# Mutating a minibinder against a bacterial SpoVG family protein

The starting design, a 69-residue minibinder with three helices, sat against a bacterial SpoVG family protein. Helix 1 ran across the target's strands to a target helix, helix 2 presented several charged side chains, and the end of helix 3 met the strands. All structures, and all verdicts on whether binding rose, fell or held, were computed rather than measured.

Target sequence: MSKGNGEVMSVTILPNTKSSPQGKLADAEVIFGAASGPLNGLRLIGFAVWERRDGGRNVTFPARQYSVNGERRSFALLRPANGDASVQDAIRQSILDAYSRFEAAS

Starting binder: GKPVKLNEKQIKQYFTDYIMHLKIFDKEKMIRFFIEDYEKEYSLTKKQKKELKKILEKGWKEFEEDYLN

Computed backbone of the complex, before any changes:
Amino acid sequence: MSKGNGEVMSVTILPNTKSSPQGKLADAEVIFGAASGPLNGLRLIGFAVWERRDGGRNVTFPARQYSVNGERRSFALLRPANGDASVQDAIRQSILDAYSRFEAAS
Amino acid sequence: GKPVKLNEKQIKQYFTDYIMHLKIFDKEKMIRFFIEDYEKEYSLTKKQKKELKKILEKGWKEFEEDYLN
Repeated sequence: MSKGNGEVMSVTILPNTKSSPQGKLADAEVIFGAASGPLNGLRLIGFAVWERRDGGRNVTFPARQYSVNGERRSFALLRPANGDASVQDAIRQSILDAYSRFEAAS
Repeated sequence: GKPVKLNEKQIKQYFTDYIMHLKIFDKEKMIRFFIEDYEKEYSLTKKQKKELKKILEKGWKEFEEDYLN
């Protein structure tokens, strides 16, 4: 990812200072930069960083919830366009890296 | 739906995300919901549906170890 005028995106970490939900370390937001074309200046909210029981970290993606026959379901908003779920790995890693930097600077 | 090649590691990660959003800690329900939603997007053969269920059962066990116990 480039920085400054040509960057694709940056990540903002919003630490969870509350005791709940259990295991939630932070919310995260992606801000799109100049290299993102029509997305430049937009912000995608709704990511979260979670701690596993072993101390590792995981990221959840923004999602809408809806109902089918009275049961809640979840629909991820940032989806692979062509069925290749690995395309999400780069943004997941960017968020984890941003959280690590935030944590180190605390 | 679209044809798909199943990737076990990615499906388990996706399933964990799904469970974390819904917070319905009922194994059979979460597996059923995930498959129903997955089939709305992708066309699965009978063999692939069996394979997907096996992957999700492994994913549930990993989720329990990582988050519930």

Each round mutated the template, meaning the best binder so far.

## 1. Positions 4, 36 and 68

The binder mutations V4→F, E36→H and L68→F were predicted to weaken binding greatly, leaving no reliable pose. E36 in helix 2 had formed a salt bridge with target R73, which a mostly uncharged histidine would probably lose. V4 and L68 had made little target contact, although added bulk there could have disturbed the fold.

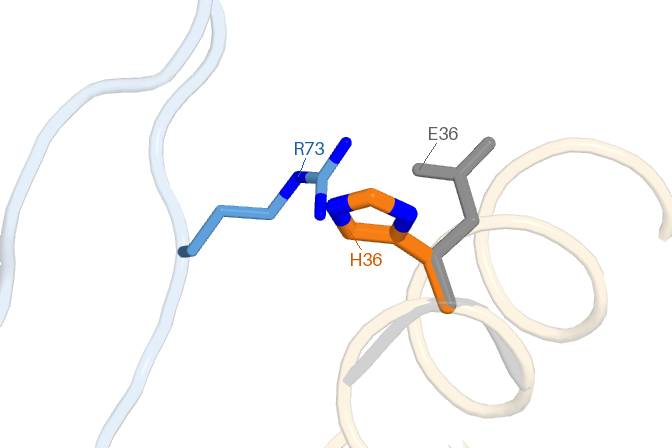
E36→H near target R73, overlaid on the earlier pose, with the old side chain gray, the new one orange and the target blue. Dashes in these pictures mark polar contacts in a single prediction; the text follows the consensus of the predictions, so the two can differ.

## 2. Positions 10, 20 and 21

Q10→L, M20→L and H21→N, all in helix 1, were predicted to be neutral. L10 exchanged target S86 for P80 and G83 while keeping A85, and L20 preserved methionine's contacts with target W50 and T60. N21 retained a backbone hydrogen bond to target Q65 but lost histidine's contacts with T60, F61 and A63. Gains and losses may have cancelled, and the template was retained.

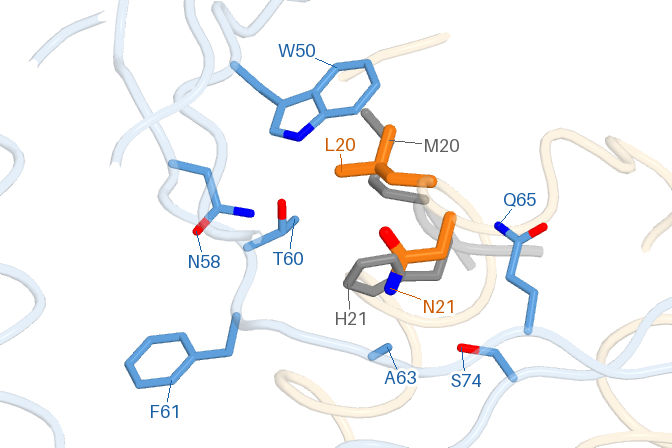
H21→N and M20→L with target W50, T60, F61, A63 and Q65.

## 3. Positions 13 and 68

Q13→M with L68→F was predicted to be strongly deleterious, and the variant could not be placed reliably. Q13 had only grazed target R92, and L68 target R53, so lost contacts explained little. L68→F recurred from round 1, making it a suspect, but was never tested alone.

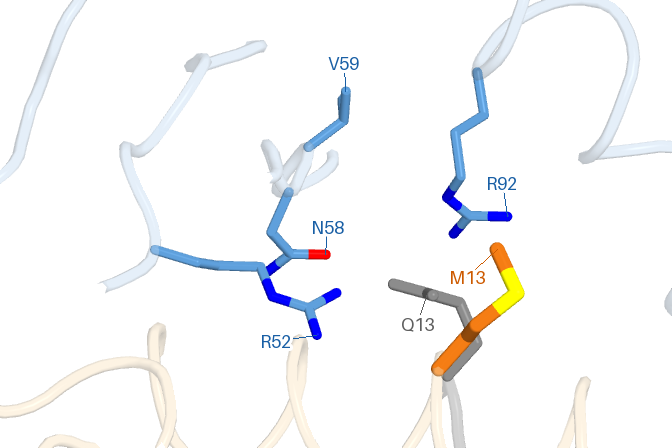
Q13→M near target R52, N58, V59 and R92.

## 4. Positions 22 and 41

L22→I and E41→K were predicted to weaken binding sharply, with no dependable pose. L22, ending helix 1, had rested against target R72, R73 and S74, where a β-branched isoleucine might fit less well. E41→K replaced the salt-bridge partner of target R79 with a positive charge, probably introducing repulsion.

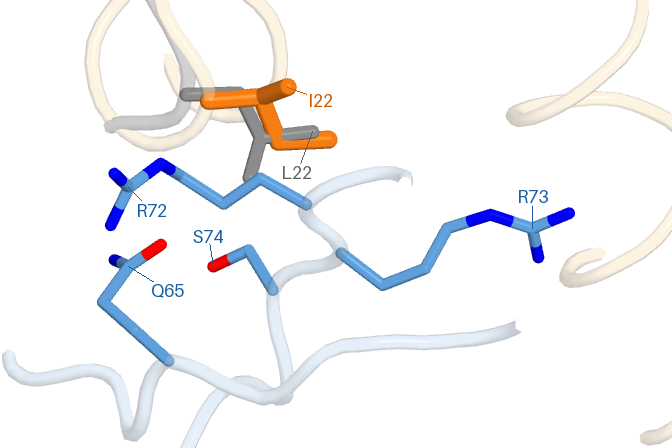
L22→I beside target R72, R73 and S74.

## 5. Positions 17, 21 and 67

For D17→E, H21→S and Y67→I, the prediction was a large loss of binding and an unresolved pose. D17 and H21 had both hydrogen-bonded to the backbone of target F61, and altered side-chain lengths may have spoiled that geometry. Isoleucine could not reproduce the hydrogen bond from Y67 to target N58.

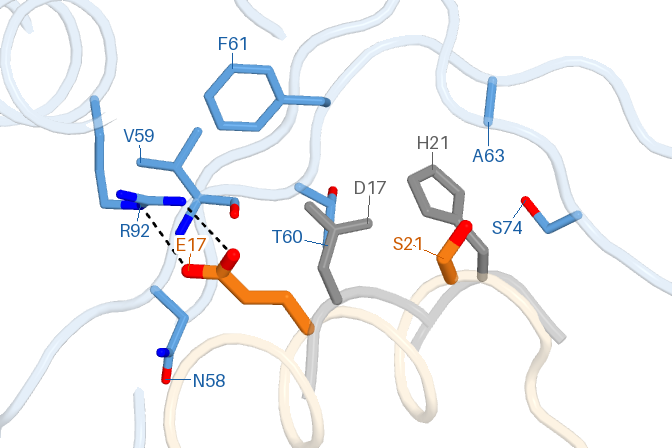
H21→S and D17→E around target T60, F61 and A63.

## 6. Positions 9, 13 and 65

K9→R, Q13→N and E65→K were predicted to leave binding about the same, so the template stood. R9 gained a salt bridge to target D89, K65 formed a backbone hydrogen bond with target R53, and N13 remained peripheral. Binder Q10 lost target S86 and binder H21 lost target T60, possibly offsetting those gains.

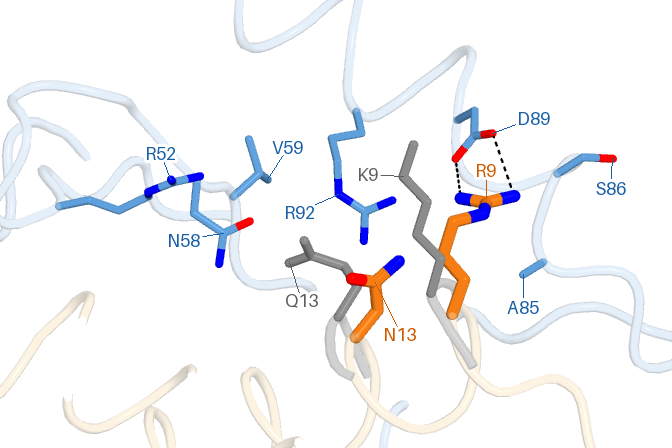
Q13→N and K9→R with target A85, D89 and R92.

## 7. Positions 21 and 41

H21→L with E41→Q was predicted to be highly deleterious and yielded no credible complex. Leucine lacked the polar ring that had bonded to the backbone of target F61, while glutamine removed the charge paired with target R79. Either loss could have been responsible.

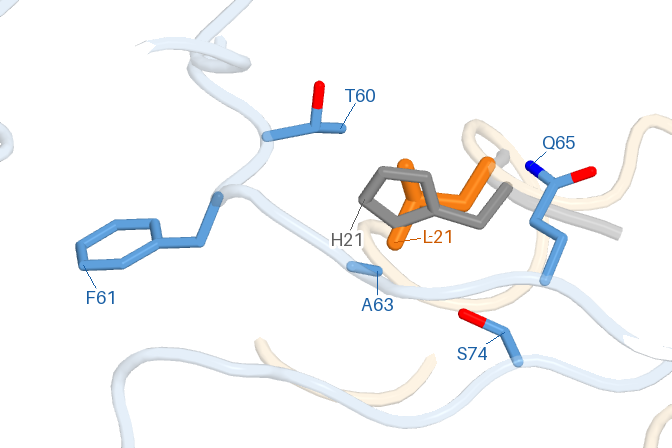
H21→L among target T60, F61, A63 and Q65.

## 8. Positions 10, 17 and 41

Q10→M, D17→F and E41→Y were predicted to weaken binding severely, and the pose became uncertain. Q10 had lain against target A85 and S86. The two aromatic rings replaced acids that had engaged target F61 and R79, suggesting that bulk was a poor substitute for these polar contacts.

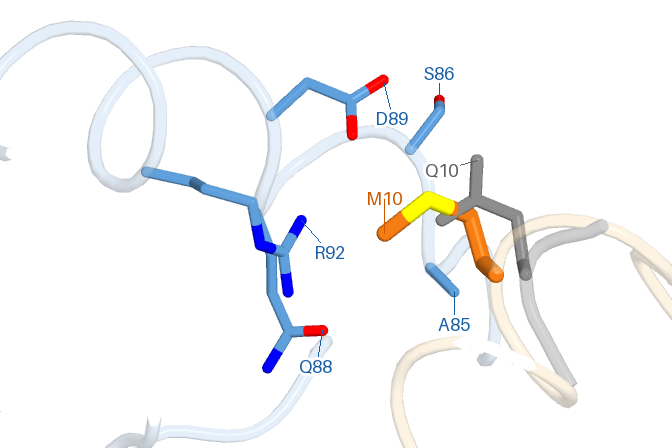
Q10→M near target A85, S86 and D89.

## 9. Positions 9 and 10

K9→R with Q10→L was predicted to strengthen binding greatly and became the template. Where K9 had made no lasting contact, R9 lay against target A85 and formed a salt bridge with D89. L10 covered target P80, G83 and A85, a largely nonpolar patch suited to leucine. Each mutation had appeared in a neutral round, so the benefit may have required both, or been masked by their earlier companions.

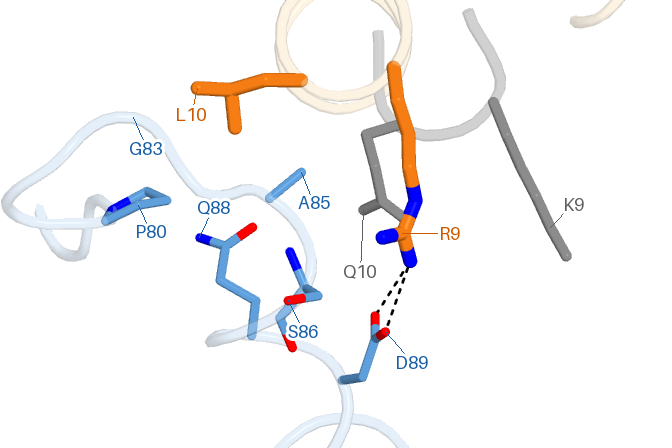
Q10→L and K9→R with target P80, G83, A85 and D89.

## 10. Positions 7, 17 and 22

N7→S, D17→S and L22→Q were predicted to be strongly deleterious, with no trustworthy placement. N7 had only brushed target G83 and A85. The shorter S17 may have failed to reach the backbone of target F61, while polar Q22 may have fitted less well than leucine along target R72 to S74.

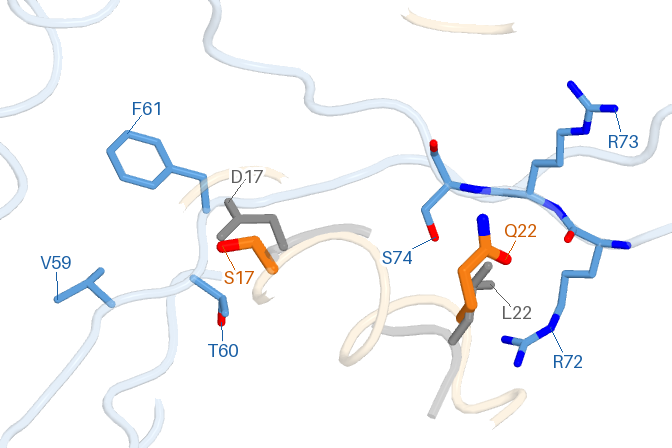
L22→Q and D17→S with target T60, F61, R72, R73 and S74.

## 11. Positions 16 and 21

T16→Q and H21→V brought a steep predicted fall in binding and left the pose undetermined. T16 had been marginal, near target N58. Valine's side chain could not replace the hydrogen bond from H21 to target F61, a plausible cause, although asparagine had been tolerated without that bond in round 2.

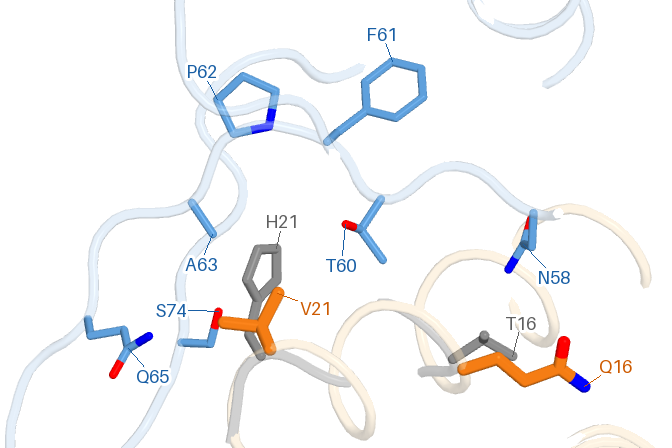
H21→V and T16→Q near target N58, F61, A63 and Q65.

## 12. Positions 20, 33 and 54

M20→L, F33→N and K54→E were predicted to be beneficial and were carried forward. F33 in helix 2 had leaned against target E71 and R73, whereas N33 hydrogen-bonded to both, suggesting that an amide suited this charged surface. Binder D37 also gained packing against target R73. L20 kept target W50 and T60, and position 54 stayed outside the interface. No mutation's contribution was isolated.

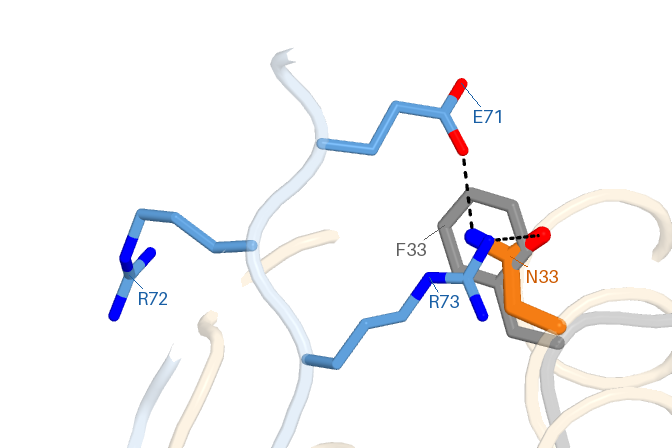
F33→N beside target E71, R72 and R73.

## 13. Positions 14, 41 and 67

Y14→W, E41→I and Y67→D were predicted to weaken binding substantially. W14 kept target R79 but lost A76, and I41 gave up the salt bridge to target R79. D67 still hydrogen-bonded to target N58 but lacked the ring that had lain against R52. Binder D66 also came close to target D54, a probable repulsion.

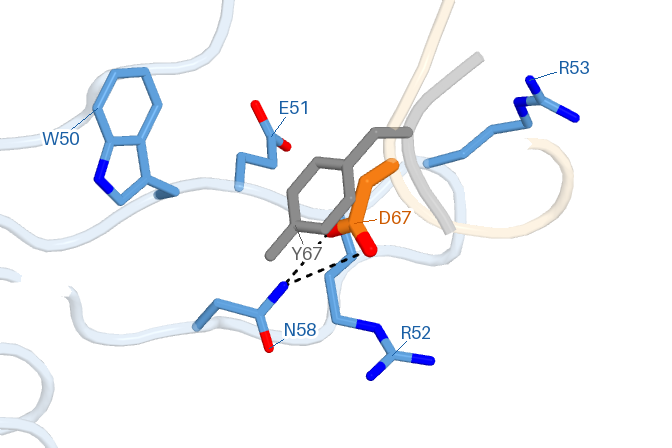
Y67→D near target R52, R53 and N58.

## 14. Positions 14, 20 and 33

Y14→D, L20→F and N33→S were predicted to be markedly deleterious. D14 lost tyrosine's contacts with target A76 and R79. The shorter S33 still touched target R73 but hydrogen-bonded to neither it nor E71. F20 retained target W50 and T60, so the contact losses pointed toward positions 14 and 33.

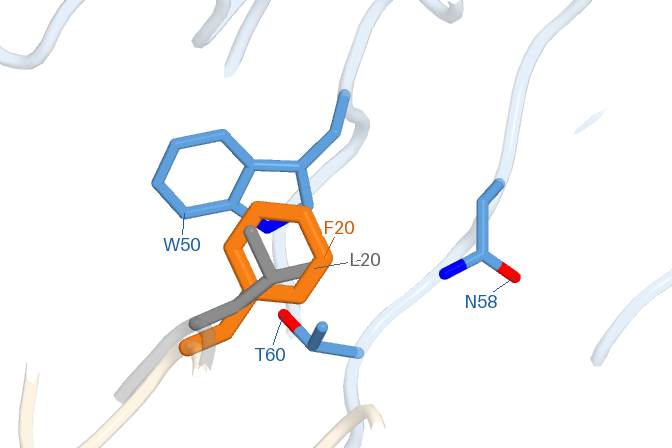
L20→F with target W50, N58 and T60.

## 15. Positions 13, 25 and 65

Q13→N, F25→Y and E65→K were predicted to strengthen binding, giving a new template. N13 grazed target R92 alone, where glutamine had also brushed A85 and Q88. Position 25 made no stable target contact, and position 65 stayed marginal to target R53. The contacts did not explain the gain.

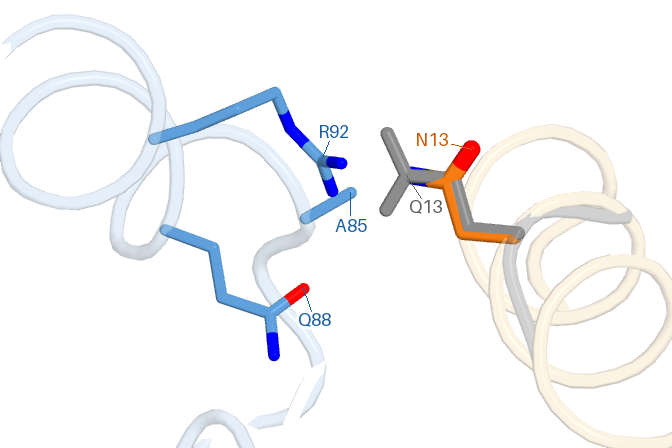
Q13→N near target A85, Q88 and R92.

## 16. Positions 9 and 66

R9→S with D66→Q was predicted to weaken binding greatly. S9 lost target A85 and the salt bridge to D89. Q66, in helix 3, kept its packing against target R52 and its backbone bond to R53, but lost the salt bridge to R52. Removing two charge pairs probably accounted for the decline.

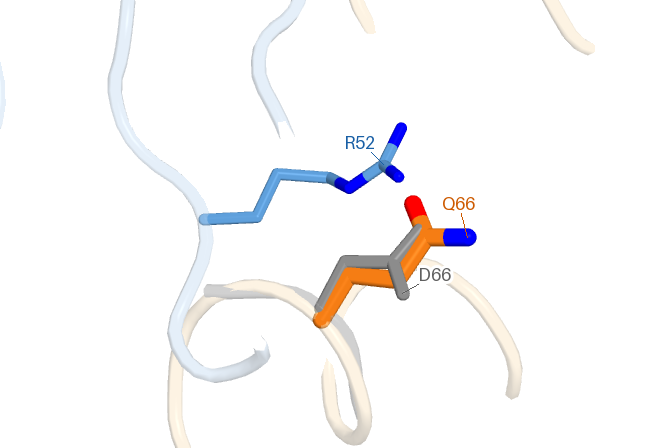
D66→Q beside target R52.

## The final design

The best design came from round 15 and carried K9→R, Q10→L, Q13→N, M20→L, F25→Y, F33→N, K54→E and E65→K. It had a confidently modelled interface and was predicted to bind far more strongly than the starting design.

Final binder: GKPVKLNERLIKNYFTDYILHLKIYDKEKMIRNFIEDYEKEYSLTKKQKKELKEILEKGWKEFEKDYLN

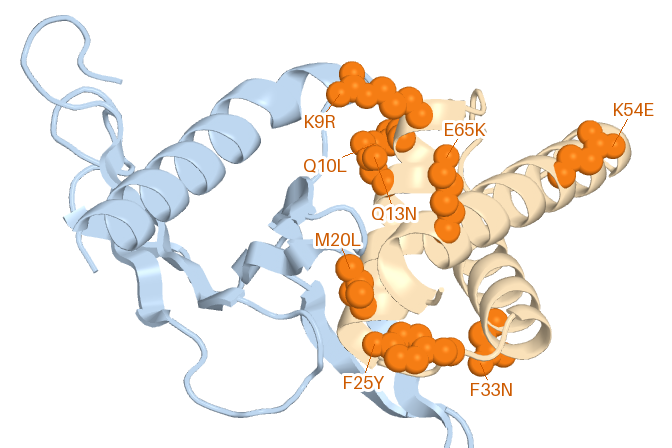
The final complex, with the target pale blue, the binder pale orange and the mutated side chains as orange spheres.

## What the target wants from a binder

Because mutations were always combined, these preferences are inferences. In helix 1, the predictions favored arginine at 9 for target D89, leucine at 10 for target P80, G83 and A85, and tyrosine at 14 for target A76 and R79. They also favored keeping D17 and H21 against the backbone of target F61, an aliphatic residue at 20 against target W50, and L22 along target R72 to S74.

Elsewhere, the predictions favored acids facing the target's arginines: binder E36 and D37 for R73, E41 for R79, and D66 for R52. Asparagine at 33 suited target E71 and R73, while tyrosine at 67 served both target R52 and N58.

The changes to avoid, on these predictions, were removing the charge at 9, 36, 41 or 66, replacing Y14, D17, L22 or Y67, putting serine, leucine or valine at 21, and placing phenylalanine at 68.